Single-residue changes in a 70-residue minibinder against a HicB-family antitoxin

The target was a HicB-family antitoxin of a type II toxin-antitoxin system, from unclassified Psychrobacter; the sequence used may be one domain of it. Antitoxins of this family neutralise a partner toxin, HicA.

Target sequence: MTNKQHFSYKNYTGSIEYSTEDMCLFGKVQMIQDLVMYDGETLPELQMAFEAAVDEYLEMCVEENKCPNRPCSGSFNIRMPEELHRQCINEANILGLNLNKFINQCIDFYFYNKELKIGGVSKSMLE

The site combined strands, helices and loops. One target strand, Leu35 to Gly40, offered an exposed edge, with Ser19, Cys24, Phe26 and Lys28 on neighbouring strands. Helical residues from Met48 to Glu64 formed a second surface, containing Ala49, Ala52, Ala53, Glu56, Tyr57 and Met60. Acidic residues were scattered around it: Asp22, Asp34, Asp39, Glu41, Glu56 and Glu64. Lys28 and Lys66 were the basic exceptions.

Starting binder sequence: GSGANYVRMRIDEDLNVVAEASPNFSSRLLSRALNELEERIERVEDPELKERLKRQLFSAWRKLSRRLAQ

Backbone model:
């Protein structure tokens, strides 16, 4: 089981950070355009503050008729250099995968290798 | 719930700084949020826009700071 250092609530992710200068915990809602920050003295207080911040953000979006950002939906747009894009398509076809599955496997291997700290191991996923 | 501390700041679609805070926000959270947004504003390439956003950030700081003094 990996060590998780983030809160999750209504598909939003919130960071958990500390300040030795202020002797407190703080964080921000990640992957949205708004800068939404919160703090607390304990992890339970910080979690409550994070969840309240998300609720307020969503409430503001309704009041302002704004479409809320959804940074943890599992879908997003990326832009690749043309050559890399072609290489990904070709490799996915060789492996019998659609592009979406191929990219997800590459990302899974990154996190797997990062956890094991094995240099040069990504070769096995791309063969 | 009551007692939760959060600050929300953004640069909206019209390129204006908007800031809101919970009823009981802390000065340390305000300072941290201002520093973070100032760093984002410093990365703006258009110098005229950057200066306008800095002025708006200062105005937001003054408005929220008055709430802390009450």
């Amino acid at each position: 089981m990996t060590n998780k250092q983030h809160f999750s609530y209504k598909n939003y992710t919130g960071s958990i950070e500390y300040s030795t200068e202020d002797m407190c915990l703080f964080g921000k809602v990640q992957m949205i355009q708004d800068l939404v920050m919160y703090d607390g003295e304990t992890l339970p207080e910080l979690q409550m503050a994070f969840e309240a911040a998300v609720d307020e953000y969503l409430e503001m979006c309704v009041e302002e008729n704004k479409c809320p950002n959804r940074p943890c939906s599992g879908s997003f747009n990326i832009r690749m250099p043309e050559e890399l894009h072609r290489q990904c398509i070709n490799e996915a076809n060789i492996l019998g995968l659609n592009l979406n599955k191929f990219i997800n496997q590459c990302i899974d291997f990154y996190f797997y290798n990062k956890e094991l700290k094995i240099g040069g191991v990504s070769k096995s996923m791309l063969e | 719930g009551s007692g939760a501390n959060y600050v929300r700041m953004r640069i909206d679609e019209d390129l204006n700084v908007v800031a809101e805070a919970s009823p009981n926000f802390s000065s340390r959270l305000l300072s941290r949020a201002l520093n973070e947004l100032e760093e984002r504003i410093e990365r703006v390439e258009d110098p005229e826009l950057k200066e306008r956003l800095k002025r708006q950030l200062f105005s937001a700081w003054r408005k929220l700071s008055r709430r802390l003094a009450q």

The binder laid its first strand, residues 5 to 10, along the target's edge strand, and its first helix packed nearby. Structures and outcomes alike were computed, not measured, so whether any mutant really binds is unknown. Each mutant was compared with the current lead, the best design up to that point.

1. The first change was N5R, at the start of the binder's first strand. Asn5 paired with target Asp39 through a backbone-backbone hydrogen bond and made a further hydrogen bond to the same residue. The mutant was a better predicted binder than the starting design and became the current lead. Arg5 kept the backbone pairing, packed against Asp39 and formed salt bridges with Asp39 and Glu41. Positive charge probably suited this acidic corner, even though binder Arg8 and Arg10 lost their salt bridges with target Asp34.

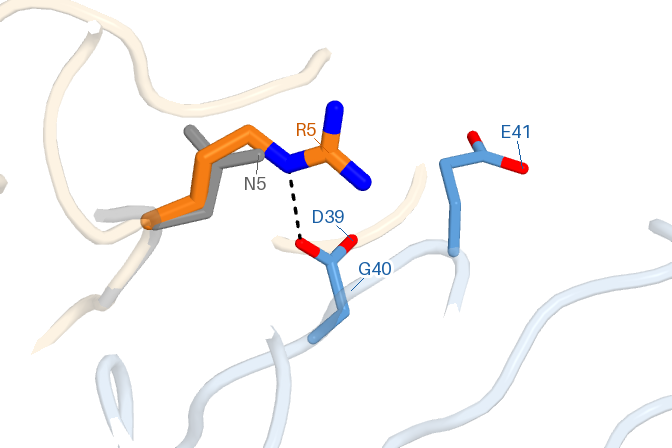
N5R in close-up, with the old side chain gray, the new one orange and target residues Asp39, Gly40 and Glu41 blue. Each close-up shows one of several predicted models, with close polar atoms joined by dashes; a bond that most other predictions lack is treated as absent in the text.

2. R32T altered the binder's first helix. Arg32 reached target Asp22 through a salt bridge and Ser19 through a hydrogen bond, while packing on Phe26 and Met37. The change was expected to reduce affinity, and the current lead stayed in place. Thr32 touched only Met37, and binder Arg40 also lost its packing on Leu35. The shorter, uncharged side chain probably could not replace the contacts with Asp22 and Phe26.

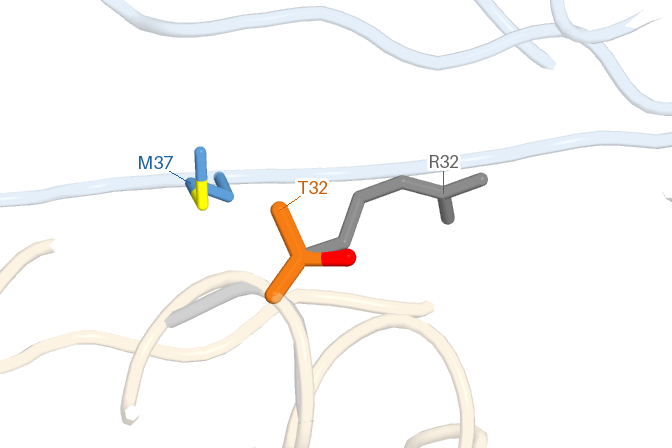
R32T in close-up, with target residue Met37 and the old binder laid onto the new pose.

3. R40V was made further along the same helix. The side chain of Arg40 hydrogen-bonded to the backbone of target Gln33 and packed on Leu35, but it also lay near the like-charged Lys28. Predicted affinity was about the same, so the lead was retained. Val40 had no steady contact with the target. Relief from Lys28 may have offset the lost contacts, and binder Arg10 regained a salt bridge with Asp34.

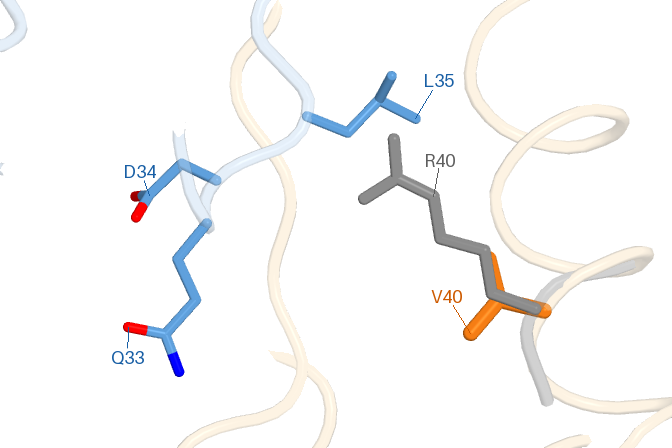
R40V in close-up, with target residues Gln33, Asp34 and Leu35.

4. L29I exchanged one aliphatic side chain for another on the first helix, where Leu29 packed on target Met37, Tyr38 and Asp39. The score barely distinguished the mutant from the current lead, which was kept. Ile29 touched the same three residues, consistent with its similar size and greasiness. Binder Arg10 again gained a salt bridge with Asp34, without a clear predicted benefit.

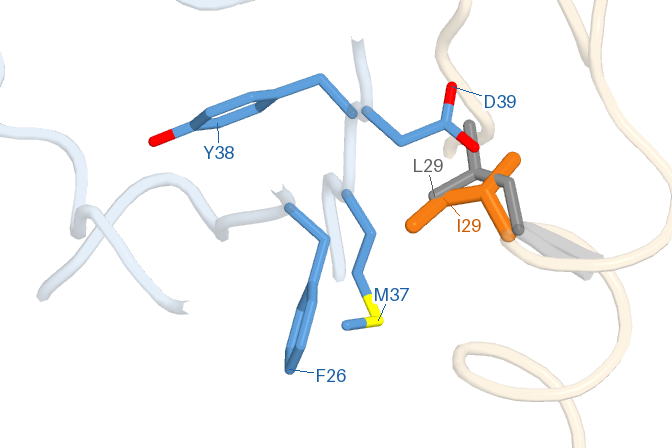
L29I in close-up, with target residues Phe26, Met37, Tyr38 and Asp39 and the old binder laid onto the new pose.

5. E36N removed a negative charge from the first helix. Glu36 formed a salt bridge with target Lys28 and packed on Leu35. Predicted binding was essentially unchanged, and the lead stood. Asn36 still packed on Leu35 but lost the salt bridge. Elsewhere, binder Arg8 packed on Asp34 and Arg10 formed a salt bridge with it, which may have compensated.

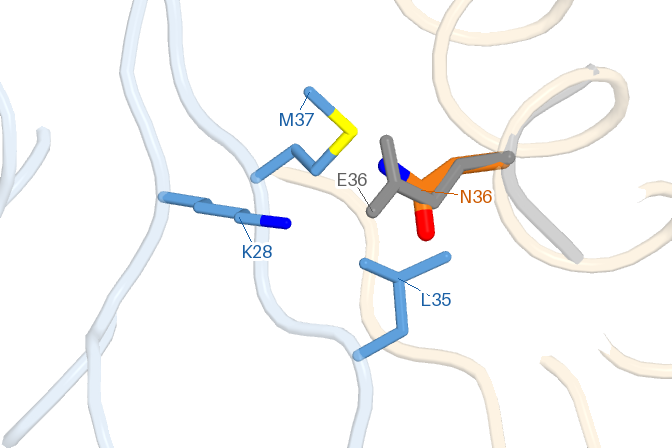
E36N in close-up, with target residues Lys28, Leu35 and Met37 and the old binder laid onto the new pose.

6. R10Y lay at the end of the first strand. Arg10 packed on target Asp34 and Met60 and formed a salt bridge with Glu64, despite having the like-charged Lys66 nearby. The mutant was inferior by the score and was not adopted. Tyr10 packed on Asp34 and hydrogen-bonded to Glu64, but the contact with Met60 was gone. A neutral side chain probably answered the acidic Glu64 less well than arginine did.

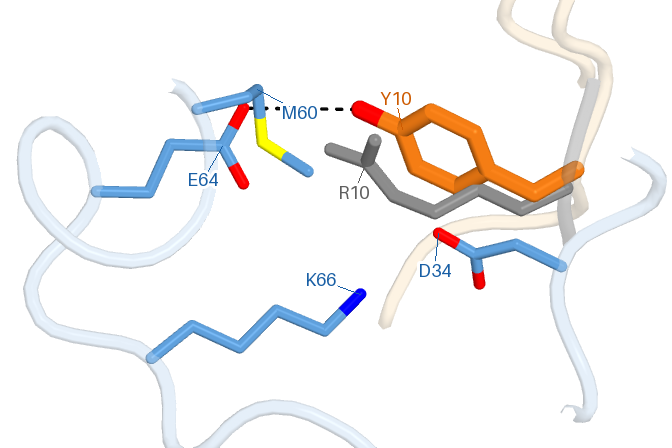
R10Y in close-up, with target residues Asp34, Met60, Glu64 and Lys66.

7. R32E returned to the helix position that had contacted target Ser19, Asp22, Phe26 and Met37, this time reversing its charge. Predicted binding was far weaker, and the current lead was unchanged. Glu32 still packed on Phe26 and Met37, but the salt bridge with Asp22 and the hydrogen bond to Ser19 had disappeared. Placing an acid where arginine had answered Asp22 was probably unfavourable, in keeping with the smaller loss on changing to threonine.

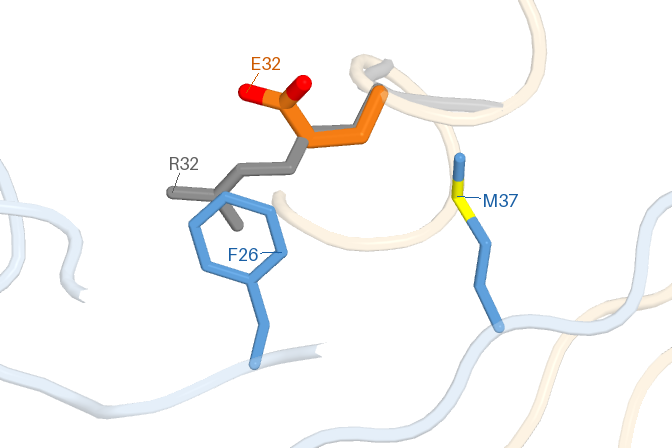
R32E in close-up, with target residues Phe26 and Met37 and the old binder laid onto the new pose.

8. Y6L replaced an aromatic residue on the first strand. Tyr6 packed on target Tyr38, Ala52, Ala53 and Glu56, bridging the edge strand and the helical surface. The mutant was a poorer predicted binder, so Tyr6 remained. Leu6 kept only Ala53 and Glu56, and binder Arg5 lost its salt bridge with Glu41. The smaller, non-aromatic side chain probably covered too little of this surface.

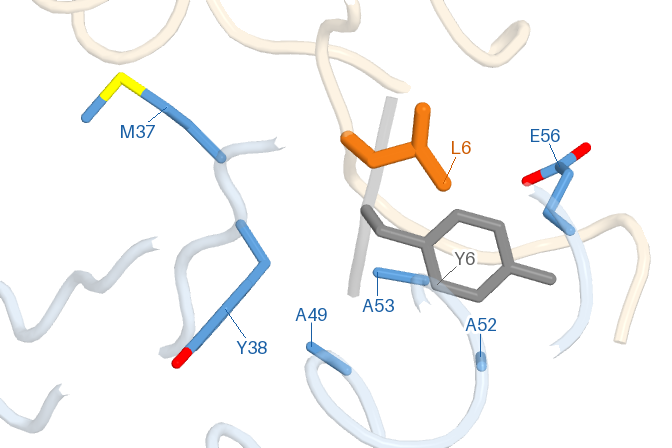
Y6L in close-up, with target residues Met37, Tyr38, Ala49, Ala52, Ala53 and Glu56.

9. Y6R tested a charged side chain at that same position, again in place of the tyrosine packed between target Tyr38, Ala52, Ala53 and Glu56. It was expected to reduce affinity greatly, and the lead was retained. The modelled placement of Arg6 was too uncertain for its contacts to be read. A positive charge probably suited the largely nonpolar surroundings poorly, even with Glu56 close by.

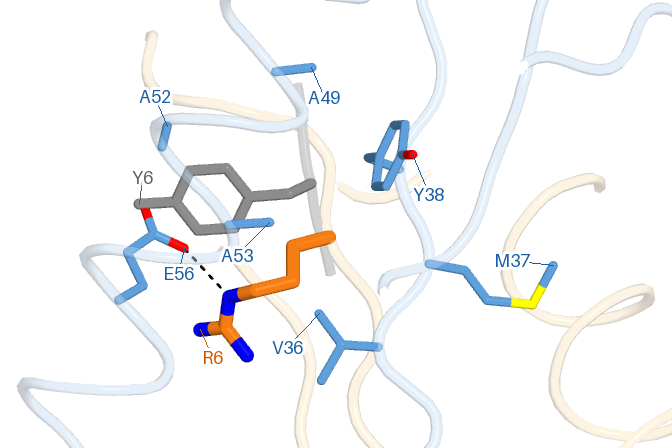
Y6R in close-up, with target residues Val36, Met37, Tyr38, Ala49, Ala52, Ala53 and Glu56.

10. S26T made a small change in the loop before the first helix, where Ser26 hydrogen-bonded to target Asp39. The mutant was superior by the score and became the current lead, now carrying N5R and S26T. Thr26 kept the hydrogen bond to Asp39, and binder Arg10 gained a salt bridge with Asp34. Similar Arg10 gains had accompanied mutants with no clear advantage, so the contacts did not fully explain the improvement.

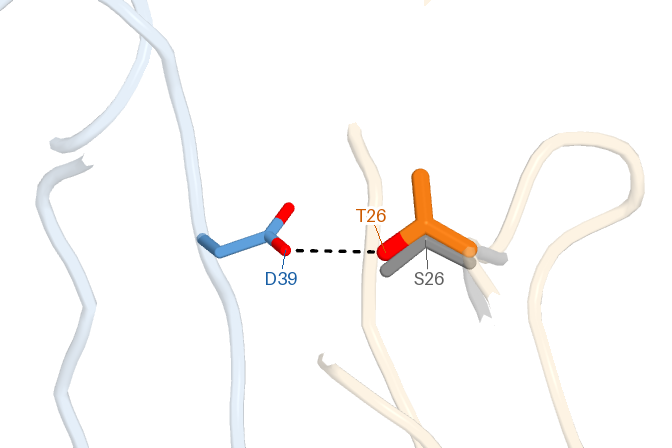
S26T in close-up, with target residue Asp39.

11. S31V was made on the first helix, at a position where Ser31 had no steady contact with the target. The change was predicted to weaken binding, and serine was kept. Val31 made no steady target contact either, so the contacts gave no explanation. An indirect effect, from placing a greasier side chain there, is possible but unproven.

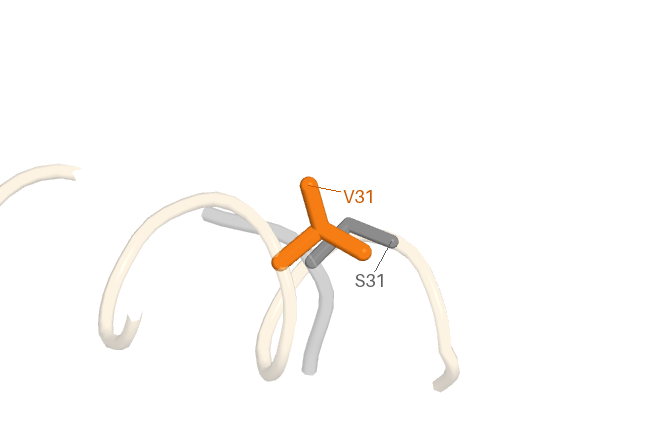
S31V in close-up, with no target residue close enough to be drawn.

12. V7N fell in the middle of the first strand, where Val7 formed a backbone-backbone hydrogen bond with target Met37. The mutant was a far poorer predicted binder, leaving the lead unchanged. The model gave no reliable position for Asn7, so its contacts could not be judged. The polar side chain probably fitted this position less well than valine.

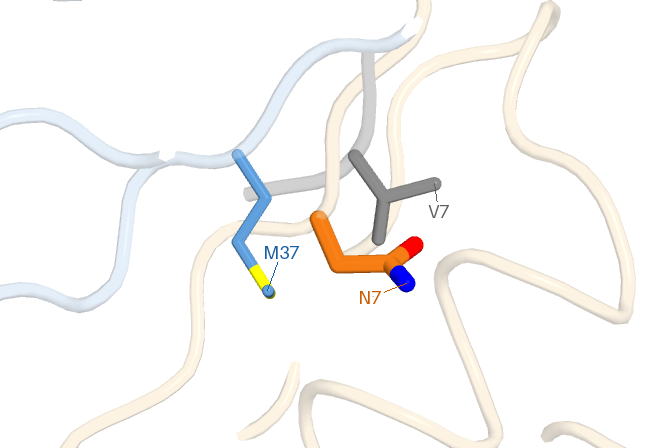
V7N in close-up, with target residue Met37.

13. N24G altered the loop before the first helix. Asn24 had no steady target contact. Predicted affinity stayed about level, and the current lead was kept. Gly24 also left the target untouched, although binder Arg28 lost its packing on Cys24 and its salt bridge with Asp39. Those losses apparently carried little net cost in this mutant.

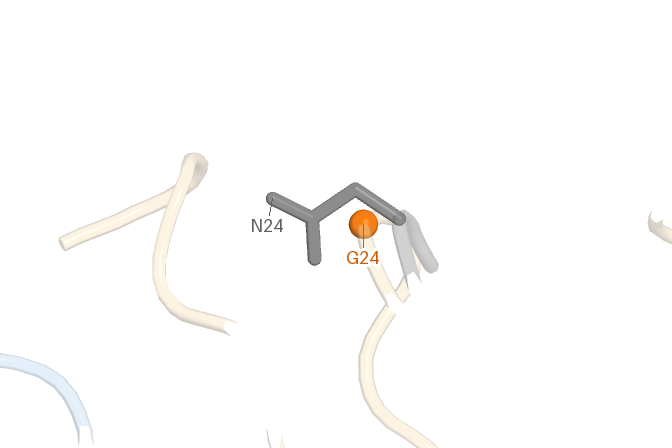
N24G in close-up, with no target residue close enough to be drawn.

14. R8M exchanged a charged residue for a nonpolar one on the first strand. Arg8 packed on target Val36 and Met60 and formed a salt bridge with Glu56. The change was expected to enhance affinity, and the mutant became the current lead, with N5R, S26T and R8M together. Met8 packed on Val36, Glu56 and Tyr57. A flexible, greasy side chain probably suited Val36 and Tyr57, outweighing the lost salt bridges, including that between binder Arg10 and Asp34.

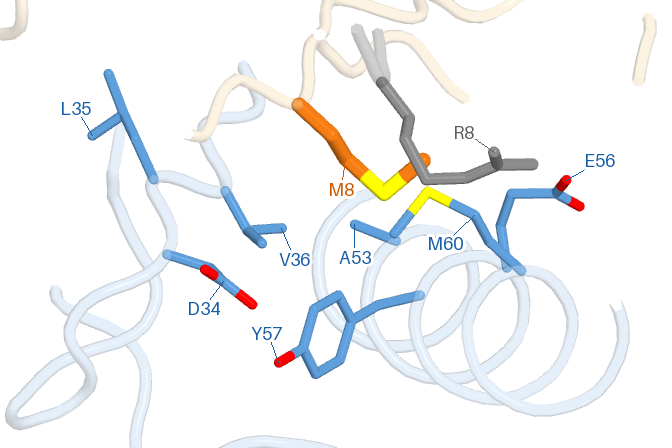
R8M in close-up, with target residues Asp34, Leu35, Val36, Ala53, Glu56, Tyr57 and Met60.

15. L37F enlarged a nonpolar side chain on the first helix, where Leu37 made only marginal contact with target Leu35. Predicted binding was stronger, and L37F joined the three earlier changes in the current lead. Phe37 packed properly on Leu35. The larger aromatic surface probably helped, while binder Arg10 also packed on Met60 and the Arg40 side chain hydrogen-bonded to the backbone of Asp34.

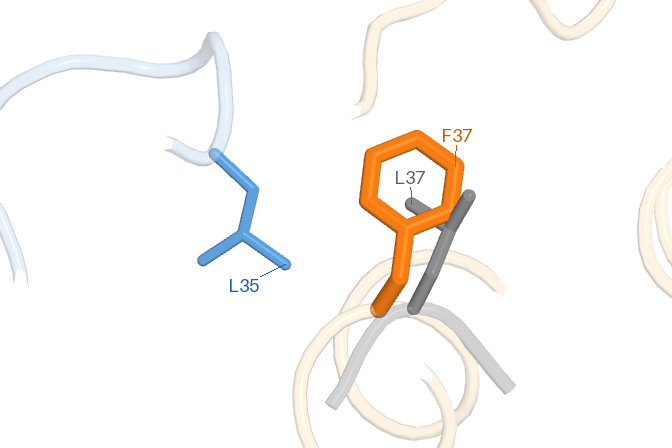
L37F in close-up, with target residue Leu35.

16. V7E placed an acid in the middle of the first strand, where Val7 paired backbone to backbone with target Met37. By the score it was far inferior, and valine was retained. Glu7 kept the same backbone hydrogen bond, so that contact could not account for the loss. As with asparagine, the likely problem was a polar side chain at a position favouring a nonpolar one.

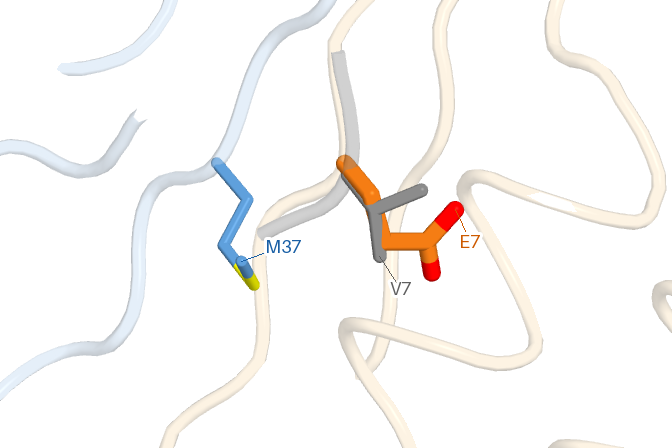
V7E in close-up, with target residue Met37.

17. R28L removed a positive charge from the first helix. In the current lead, Arg28 packed on target Asp22 but no longer formed the salt bridges seen in the starting design. The mutant scored about level, and the lead stayed as it was. Leu28 also packed on Asp22, which fits the small difference.

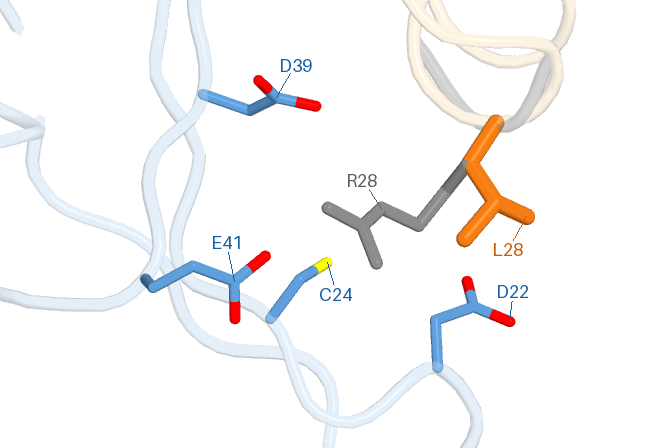
R28L in close-up, with target residues Asp22, Cys24, Asp39 and Glu41.

18. A33F introduced a large aromatic residue on the first helix, where Ala33 only grazed target Leu35 and Met37. The change was expected to reduce affinity severely, and alanine was kept. Phe33 packed on both residues, and binder Met8 gained contacts with Ala53 and Met60. However, Arg32 lost its hydrogen bond to Ser19, and Arg40 lost its bond to the backbone of Asp34. The added bulk was probably too much for this place.

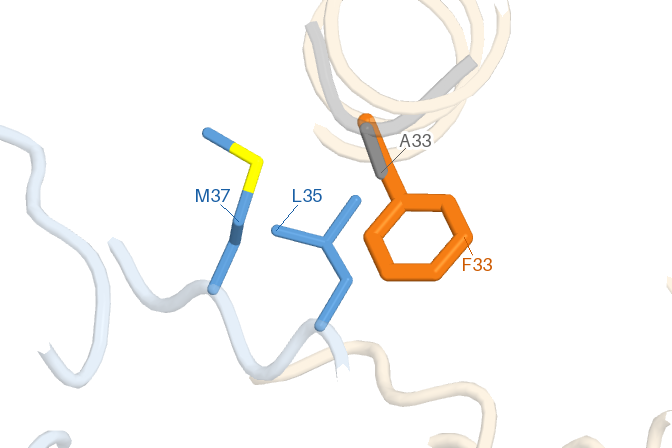
A33F in close-up, with target residues Leu35 and Met37.

19. M9I changed the shape of a nonpolar side chain on the first strand. Met9 packed on target Leu35 and formed a backbone-backbone hydrogen bond with it. The mutant was neither clearly better nor clearly worse in predicted binding, so methionine remained. Ile9 preserved both contacts, as might be expected of another nonpolar residue. Binder Glu36 gained packing on Met37, while Arg40 lost its hydrogen bond to the backbone of Asp34.

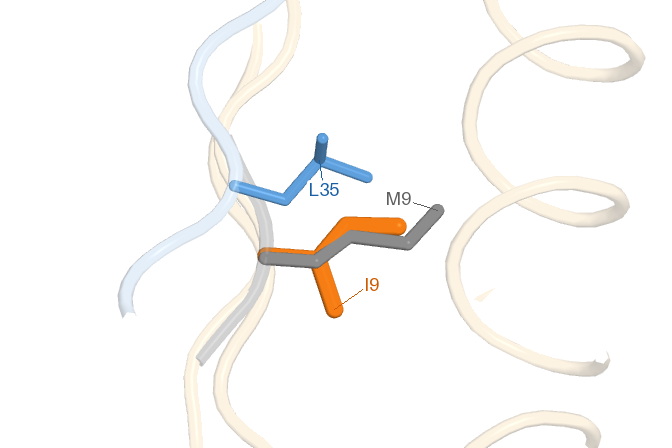
M9I in close-up, with target residue Leu35.

The best design overall was therefore the lead established by L37F, carrying N5R, S26T, R8M and L37F. It was a far better predicted binder than the starting design, and its interface was modelled with confidence.

Final binder sequence: GSGARYVMMRIDEDLNVVAEASPNFTSRLLSRALNEFEERIERVEDPELKERLKRQLFSAWRKLSRRLAQ

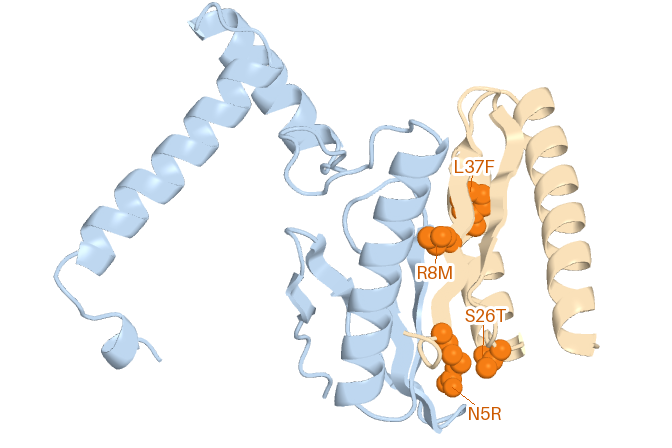
The whole final complex, with the target pale blue, the binder pale orange and the side chains that differ from the start shown as orange spheres.

The predictions favored a binder that pairs its first strand with the target's edge strand and matches side chains to the surfaces on either side. At position 5, arginine suited acidic Asp39 and Glu41. At position 6, tyrosine was favored over leucine and, more strongly, over arginine, beside Tyr38 and the helical alanines. Position 7 called for valine rather than asparagine or glutamate, although its backbone contact alone did not explain why. Position 8 favored methionine against Val36 and Tyr57, while position 9 accepted either methionine or isoleucine against Leu35. At position 10, arginine was preferred to tyrosine near Glu64.

On the helix, Arg32 was the clearest charged anchor: its partner Asp22 was poorly served by threonine and worse by glutamate. Phenylalanine was favored at position 37 against Leu35, but not at position 33, so extra aromatic contact helped only where the bulk could be accommodated. Leucine and isoleucine were interchangeable at position 29. Positions 28, 36 and 40 tolerated the single changes tried, so their charged contacts appeared less critical, though combined changes there were not tested.

Threonine was preferred to serine at position 26, and serine to valine at position 31, for reasons the contacts left open. The predictions thus advise keeping positive charge near Asp22, Asp39, Glu41 and Glu64, and nonpolar or aromatic side chains over Leu35, Val36 and Tyr38. They advise against acid facing Asp22, polar residues at position 7, and bulk at position 33.